Substitutions in an antibody Fv modelled against a Trichinella EGF-like domain-containing protein

The target is an EGF-like domain-containing protein from Trichinella, possibly a single domain of it.

Target sequence: MEHNETCTKNGGTIIKTEAGYFCECDDSRHGILCEKNYTFCEDHPNICQNGGKCFNAGSSYICSCTSDFQGVNCTIRK

Starting Fv, numbered sequentially along each chain: VH: QVQLVESGGGLVQPGGSLRLSCAASGFTFSSYRMSWVRQAPGKGLEWVSAIKPLDGKTYYADSVKGRFTISRDNSKNTLYLQMNSLRAEDTAVYYCARAEPFSSYRTDFDVWGQGTLVTVSS VL: QSALTQPASVSGSPGQSITISCTGTSSDVVPDDDVSWYQQHPGKAPKLMIYGVSNRPSGVSNRFSGSKSGNTASLTISGLQAGDEADYYCSSPGRDPQKVVFGTGTKVEIK

This is the structural model for those sequences.
């Protein structure tokens, strides 16, 4: 398989530079050929603390905290 | 040779405005994600803003969002930073940086200018 | 808060190895596959030494190596030389991975 086909199948755009070809990704993907979805929650299973639940959100994530906690990663006790 | 040269720094009063320029040479400027990174005297590096190639989407640190505007003119191989409503804490050397395109997130900077000093003082 | 935590300084003797740590905060987590390290001599712009956790750009000595374990990345300088005396910064994508977070910086001193 051509790497250029992989890039475009993943929604990326091939750009030629003096250093070679690279794949420019949209905001929903990353990786050299845009082959990776943003999977923060899977990659960081403890990022939402104190019983909080992680949800992937585009290129980022959101924690849903328990009633006793707040803050981006549920680290601040209410 | 690959080179980035910043200009436009200087002394400005709080609330003032300043426009920085970064002249690029030796590479295909329009193909690269570009960033501004600043460093207050005696302090560490702080990422300020980035602009993507192709679609031109822009991103800002929370500390500058709404006050600073990054832009590029690919026909002039020039990156810009328009800084409005300047504050004392914006005092820093401002570096122009080129993002290396062969990493997973394209957030590492392989080429830097020598910086231009912005001083915000009453 | 938005900075990755590094020790303020690390010192070593010529020829020894030293390791600089870079630890994410509760707000910013170091990704598994995208950590960079920069060397900065006084009055100079930073220089990229390591990207993608452990990759060296062309022209960077193999005395510099990078690794990561959990939320902590490390830069190791082996065969320490006088020219290695500088400030070192780590960086990673932020919570919004289109943004960049730098570490607090580490001064390396040669005794």
């Amino acid at each position: 398989m051509e790497h250029n086909e992989t890039c475009t199948k993943n929604g990326g755009t091939i750009i030629k530079t003096e250093a070679g070809y690279f794949c420019e990704c949209d905001d929903s993907r990353h990786g050299i050929l845009c082959e990776k979805n943003y999977t923060f929650c899977e990659d960081h299973p403890n990022i939402c603390q104190n019983g909080g639940k992680c949800f992937n959100a585009g290129s980022s994530y959101i924690c849903s905290c328990t009633s006793d906690f707040q803050g981006v990663n549920c680290t601040i006790r209410k | 040779q690959v080179q980035l040269v910043e200009s436009g720094g200087g002394l400005v009063q709080p609330g003032g405005s300043l426009r920085l320029s970064c002249a690029a040479s030796g590479f295909t400027f329009s193909s690269y994600r570009m960033s501004w990174v600043r460093q207050a005297p005696g302090k560490g590096l702080e990422w300020v803003s980035a602009i993507k190639p192709l679609d031109g989407k822009t991103y800002y640190a929370d500390s500058v969002k709404g006050r600073f505007t990054i832009s590029r003119d690919n026909s002039k191989n020039t990156l810009y930073l328009q800084m409005n409503s300047l504050r004392a804490e914006d005092t820093a050397v401002y570096y122009c940086a080129r993002a290396e395109p062969f990493s997973s997130y394209r957030t590492d900077f392989d080429v830097w200018g020598q910086g231009t000093l912005v001083t915000v003082s009453s | 808060q938005s900075a990755l935590t590094q020790p303020a300084s690390v010192s070593g003797s010529p020829g020894q190895s030293i390791t600089i740590s870079c630890t994410g905060t509760s707000s910013d987590v170091v990704p598994d596959d995208d950590v960079s390290w920069y060397q900065q001599h006084p009055g100079k712009a930073p220089k990229l030494m390591i990207y993608g956790v452990s990759n060296r750009p062309s022209g960077v000595s193999n005395r510099f190596s990078g690794s990561k374990s959990g939320n902590t990345a490390s830069l190791t300088i082996s065969g320490l030389q006088a020219g290695d005396e500088a400030d070192y910064y780590c960086s990673s994508p932020g919570r919004d991975p289109q943004k960049v977070v730098f570490g607090t910086g580490t001064k390396v001193e040669i005794k």

All structures are predicted, and every statement about binding rests on those predictions rather than on measurement.

The first mutant, VH T28R/L54S/Y105N, is predicted to bind worse than the starting sequence. In the parent, VH Thr28 hydrogen-bonds to target Glu18, VH Leu54 lies against target Thr13, Ile15 and Glu24, and VH Tyr105 rests on target His30 and Tyr38. Smaller polar residues at 54 and 105 plausibly give up this packing, but the mutant has no reliable pose to confirm it.

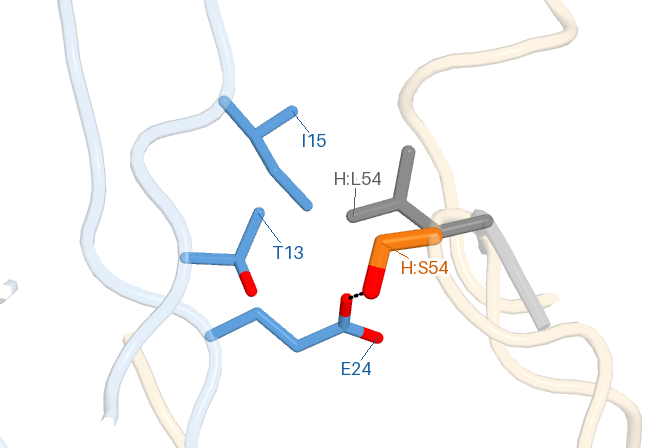
VH L54S beside target Thr13, Ile15 and Glu24, with the old side chain gray, the new one orange and target residues blue. In every panel, a dashed line is a polar contact in that particular model; the discussion ignores those that don't recur across predictions.

VH S31N/VL N55K/VL P97R comes out ahead in the prediction and becomes the parent sequence. VH Asn31 packs against target Ile15 and hydrogen-bonds to the Lys16 backbone, which serine only grazed. VL Arg97 keeps proline's contacts with target Tyr38, Phe40 and Ser59 and adds a backbone hydrogen bond to Ser59, perhaps through the amide hydrogen that proline lacks. Neighbouring VL Asp96 also bonds to target Ser59, while VL Lys55 makes no lasting contact.

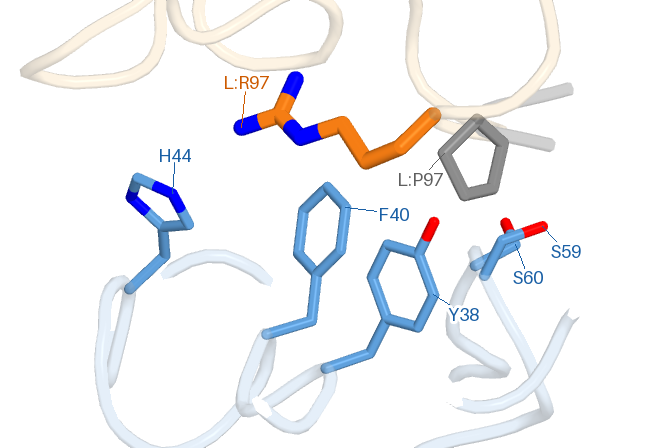
VL P97R near target Tyr38, Phe40 and Ser59.

VH N31S/VH R106G/VL R97P is far less likely to bind, by the model, and cannot be placed with confidence. Besides reversing two recent substitutions, it removes the VH Arg106 side chain, a hydrogen-bond donor to the backbone of target Cys23 and Gly31.

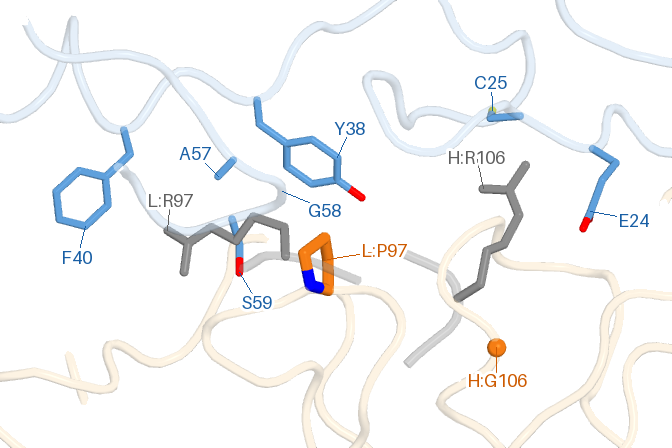
VL R97P and VH R106G with target Glu24, Cys25, Tyr38 and Ser59.

VL R95Y/Q98L scores far below the parent. VL Arg95 lies along target Tyr61 and Val72 and bonds to the backbone of Ser60 and Tyr61, while VL Gln98 hydrogen-bonds to target Tyr38. The replacements may disrupt this polar network, although no dependable pose emerges.

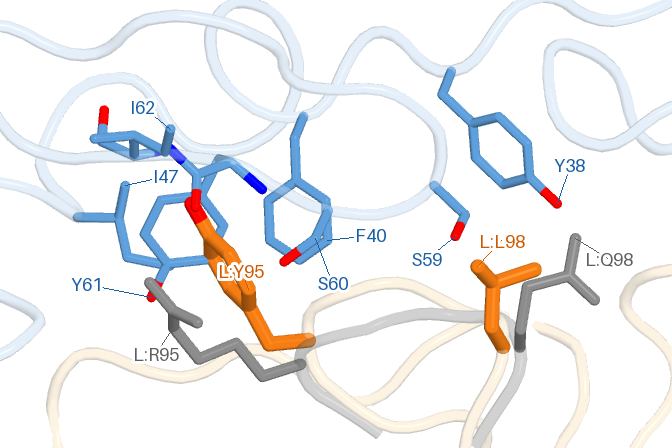
VL R95Y/Q98L laid onto the parent's pose, near target Tyr38, Ser60 and Tyr61.

VL R95P/R97P is predicted to be severely damaging, and its pose is also unresolved. Both arginines make backbone hydrogen bonds, to target Ser60 and Ser59 respectively, and rigid prolines probably suit that pairing poorly.

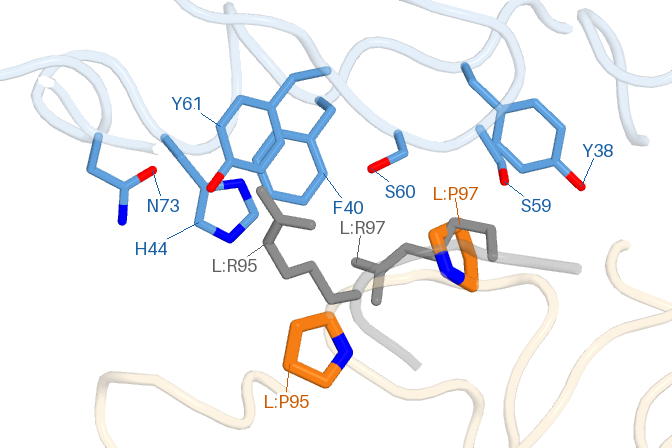
VL R95P/R97P beside target Ser59, Ser60 and Tyr61.

VL Q98Y alone comes out far behind in the prediction, with no trustworthy pose. Glutamine bonds to target Tyr38 and packs against Ser59, and an aromatic ring may be too bulky for that space.

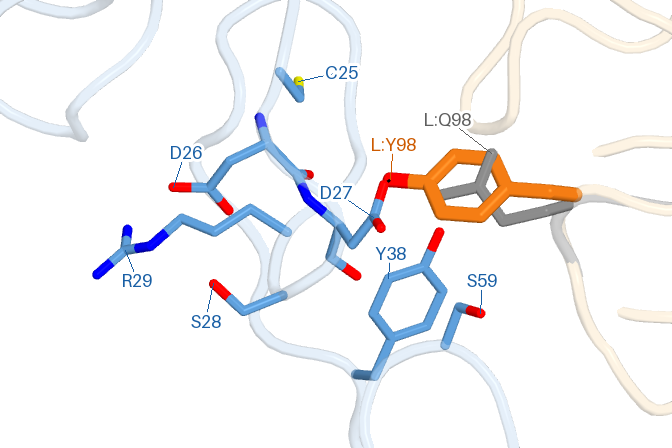
VL Q98Y near target Asp27, Tyr38 and Ser59.

VH E100N/VL S26I is predicted to bind better and is carried forward as the parent. VL Ile26 offers more surface and packs against target Asn73, which serine scarcely reached. VH position 100 has no steady contact before or after, though losing its charge could matter near an acidic target. The two contributions cannot be separated.

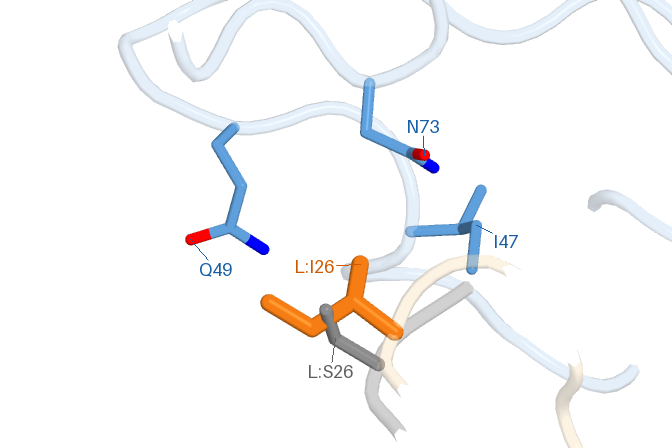
VL S26I beside target Ile47, Gln49 and Asn73.

With VH P101S/VH F102I/VL R97F, predicted binding is much worse and the pose uncertain. In the parent, VH Pro101 and Phe102 cover target Phe22, and VL Arg97 lies against target Tyr38 and Phe40. Losing the rings around Phe22 is one possible cause.

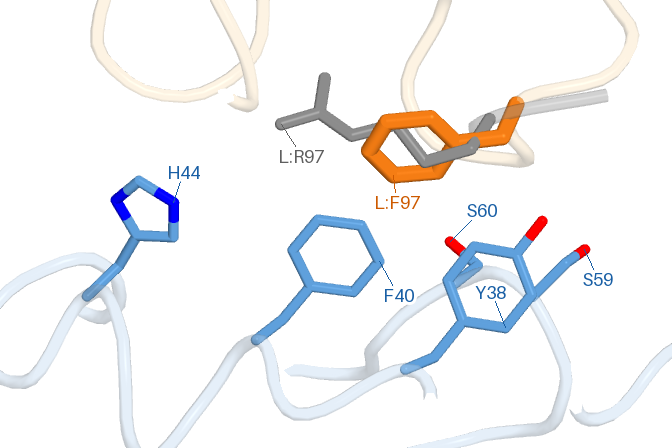
VL R97F near target Tyr38, Phe40 and Ser59.

VH Y32L/S104D/R106L falls far below the parent in the prediction. VH Asp104 gains a salt bridge to target Lys36 but loses serine's backbone pairing with Gly31. VH Leu106 cannot replace arginine's hydrogen bonds to the target backbone, and VH Leu32 loses touch with target Phe22. The new charge pair evidently does not compensate.

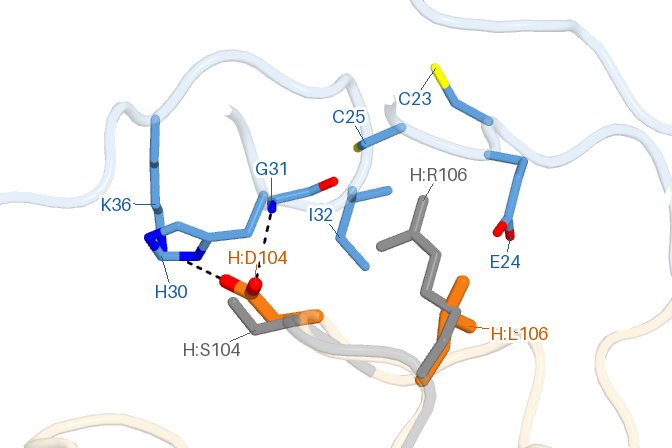
VH S104D/R106L with target Cys23, His30, Gly31 and Lys36.

VH F109L is predicted to be tolerated, scoring about level with the parent, and is not retained. Neither residue makes steady contact with the target, although VH Phe102 picks up packing against target Tyr21.

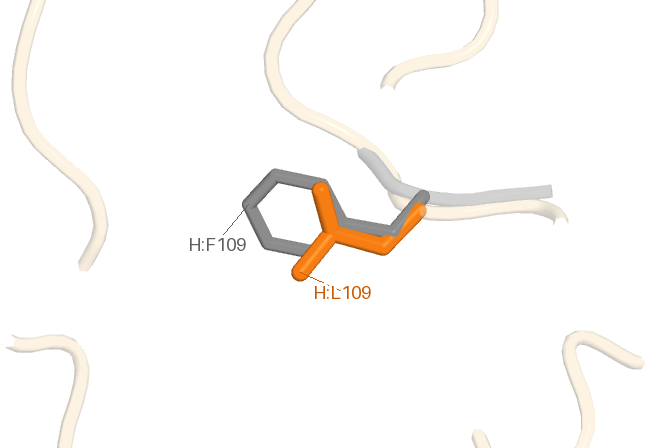
VH F109L, with no target residue close enough to draw.

For VH F27T/VL R95H, the model makes binding much less likely. VH Thr27 gains a hydrogen bond to target Glu18. The shorter VL His95 touches target Phe40 and Tyr61 but no longer reaches Val72 or bonds to Ser60, and VL Asp96 and Arg97 lose their bonds to target Ser59. This suggests that Arg95 positions the whole loop.

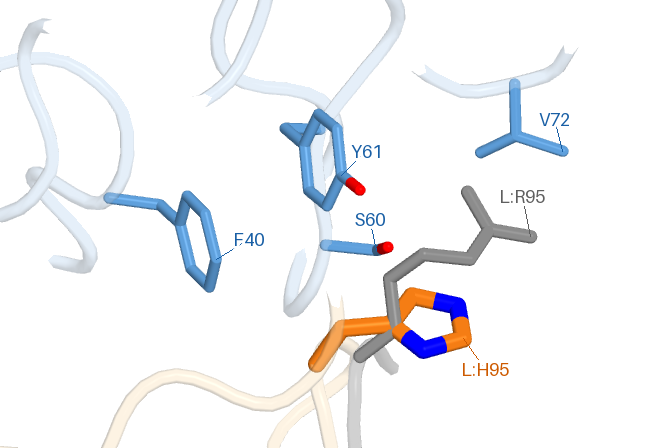
VL R95H among target Phe40, Ser60, Tyr61 and Val72.

VH N31S/VL R97P, which restores two starting residues, is predicted to bind far worse. VH Ser31 only brushes target Ile15. VL Pro97 loses the backbone bond to target Ser59 and the packing on Phe40, and VL Asp96 releases target Ser59 and Ser60. These losses largely mirror the earlier gains.

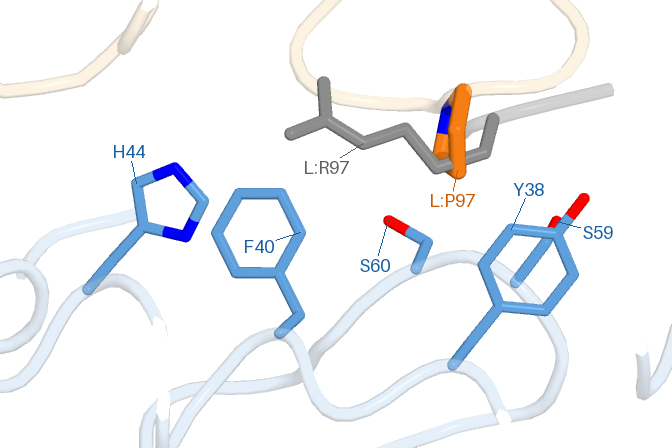
VL R97P near target Tyr38, Phe40 and Ser59.

VH P53I/VH Y105L/VL R97G comes out a long way behind in the prediction. VH Ile53 adds contact with target Phe22, and VH Leu105 still covers target His30 and Tyr38. The clearest loss is at VL Gly97, which hardly meets target Tyr38, Phe40 or Ser59. Glycine has an amide hydrogen, so a side chain seems necessary too.

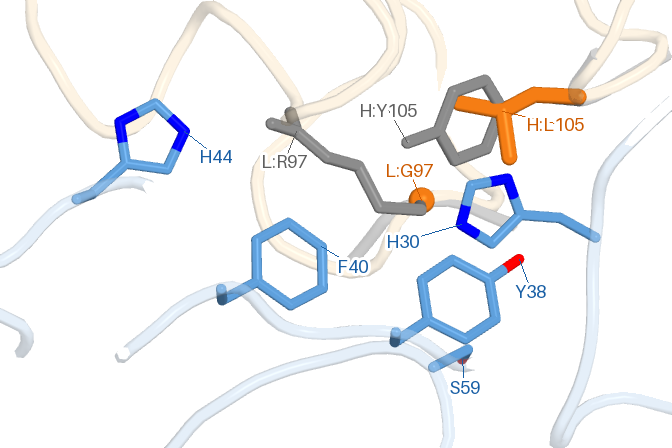
VL R97G and VH Y105L with target His30, Tyr38, Phe40 and Ser59.

VH Y32L/VL V29L scores below the parent. Here VH Leu32 keeps tyrosine's contacts with target Thr17 and Phe22. VL Leu29 cedes target His44 to VL Val30, and the salt bridge from VL Asp33 to target Lys36 disappears, possibly because the larger side chain shifts the loop.

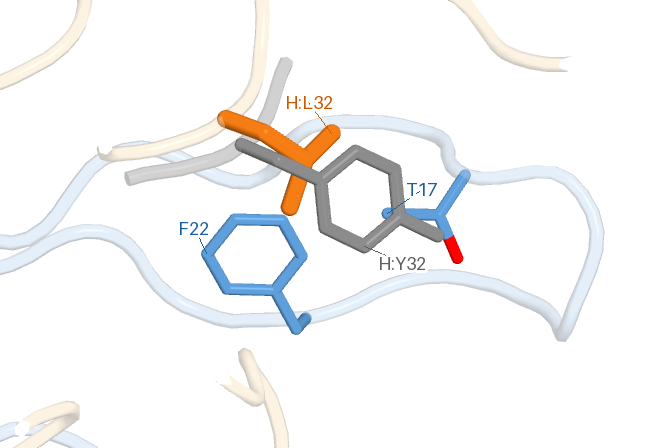
VH Y32L beside target Thr17 and Phe22.

VH Y32F/VL S27G is predicted to be strongly damaging. VH Phe32 keeps target Thr17 but loses Phe22. VL Gly27 gives up serine's hydrogen bond to target Asn73, and VL Val29 leaves target His44, perhaps reflecting a looser loop.

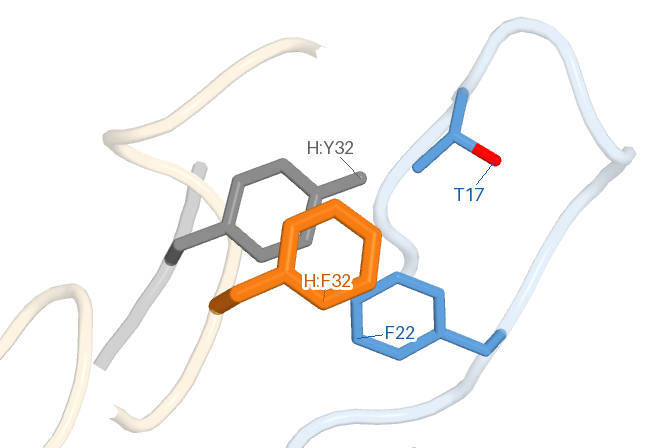
VH Y32F beside target Thr17 and Phe22.

VH P53Y/VL D33W is much less likely to bind, by the model, and yields no reliable pose. Large rings replace VH Pro53, which sits against target Glu24, and VL Asp33, which pairs with target Lys36. Crowding or the lost salt bridge could be responsible.

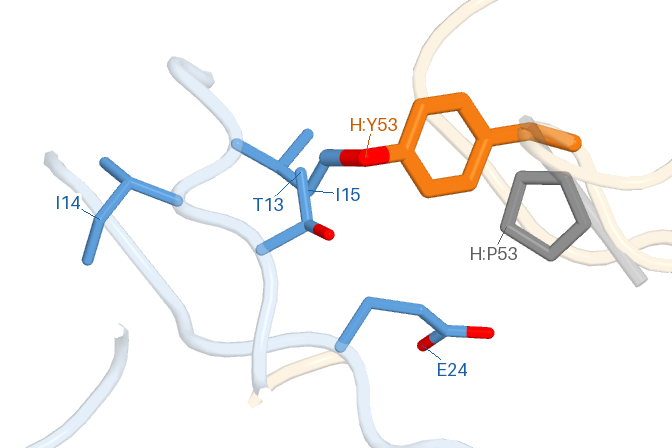
VH P53Y near target Thr13, Ile15 and Glu24.

VH F29V is predicted to be advantageous and becomes the parent. Neither residue steadily touches the target, but VH Lys52 gains a salt bridge to target Glu24 and VH Pro53 gains packing on target Ile15. The smaller side chain may let the neighbouring loop settle differently.

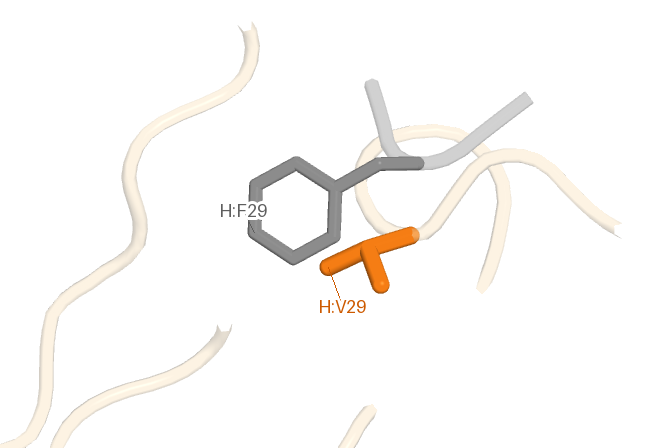
VH F29V, with no target residue close enough to draw.

VH Y105Q/VL K55R/VL R97G is predicted to bind far worse. VH Gln105 keeps its packing and adds a hydrogen bond to target Tyr38, while VL Arg55 has no steady contact. VL Gly97 again loses arginine's packing and its bond to target Ser59. Contacts with target Phe22, His44 and Asn73 also lapse elsewhere.

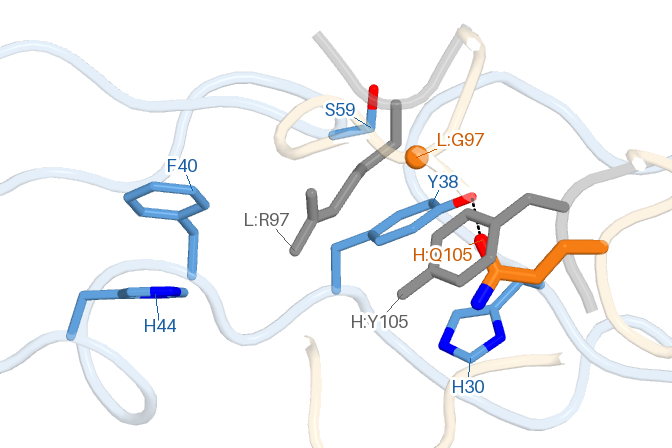
VL R97G and VH Y105Q with target His30, Tyr38, Phe40 and Ser59.

The best design carries VH F29V/S31N/E100N and VL S26I/N55K/P97R. It is predicted to bind far better than the starting Fv, with a confidently modelled interface.

Final sequence: VH: QVQLVESGGGLVQPGGSLRLSCAASGFTVSNYRMSWVRQAPGKGLEWVSAIKPLDGKTYYADSVKGRFTISRDNSKNTLYLQMNSLRAEDTAVYYCARANPFSSYRTDFDVWGQGTLVTVSS VL: QSALTQPASVSGSPGQSITISCTGTISDVVPDDDVSWYQQHPGKAPKLMIYGVSKRPSGVSNRFSGSKSGNTASLTISGLQAGDEADYYCSSPGRDRQKVVFGTGTKVEIK

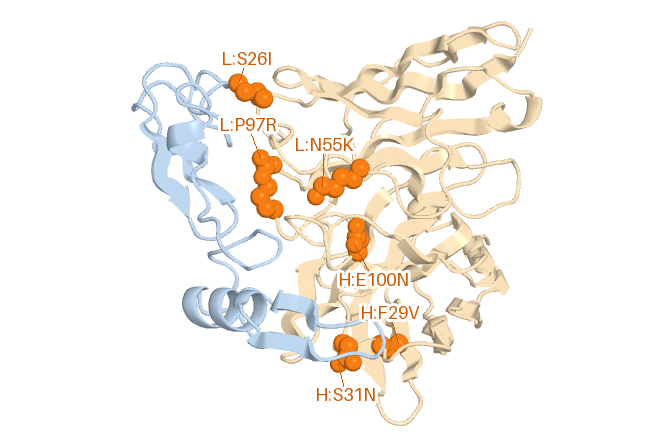
The final complex, with the target pale blue, the Fv pale orange and side chains that differ from the start as orange spheres.

Against this target, the predictions favor a VL loop that pairs with target Ser59 to Tyr61 and packs against Tyr38, Phe40 and Val72, using Arg95, Asp96, Arg97 and Gln98. They also favor VL Ile26 by target Gln49 and Asn73, VL Val29 against target His44, and acidic VL Asp33 opposite target Lys36.

In VH, the favored design presents basic Lys52 and Lys57 to the acidic patch of target Glu24 and Asp27. VH Asn31, Pro53 and Leu54 cover target Ile15, and the rings of VH Tyr32, Pro101 and Phe102 cover target Phe22. VH Ser104 and Arg106 hydrogen-bond to the target backbone around Gly31, with VH Tyr105 on target His30 and Tyr38. Away from the contact surface, valine is preferred to phenylalanine at VH 29.

The predictions argue against tyrosine at VL 98, proline or glycine at VL 97, and replacing VL Arg95 or VH Arg106. Of these, only the first is tested alone, so the others are inferred from combined substitutions.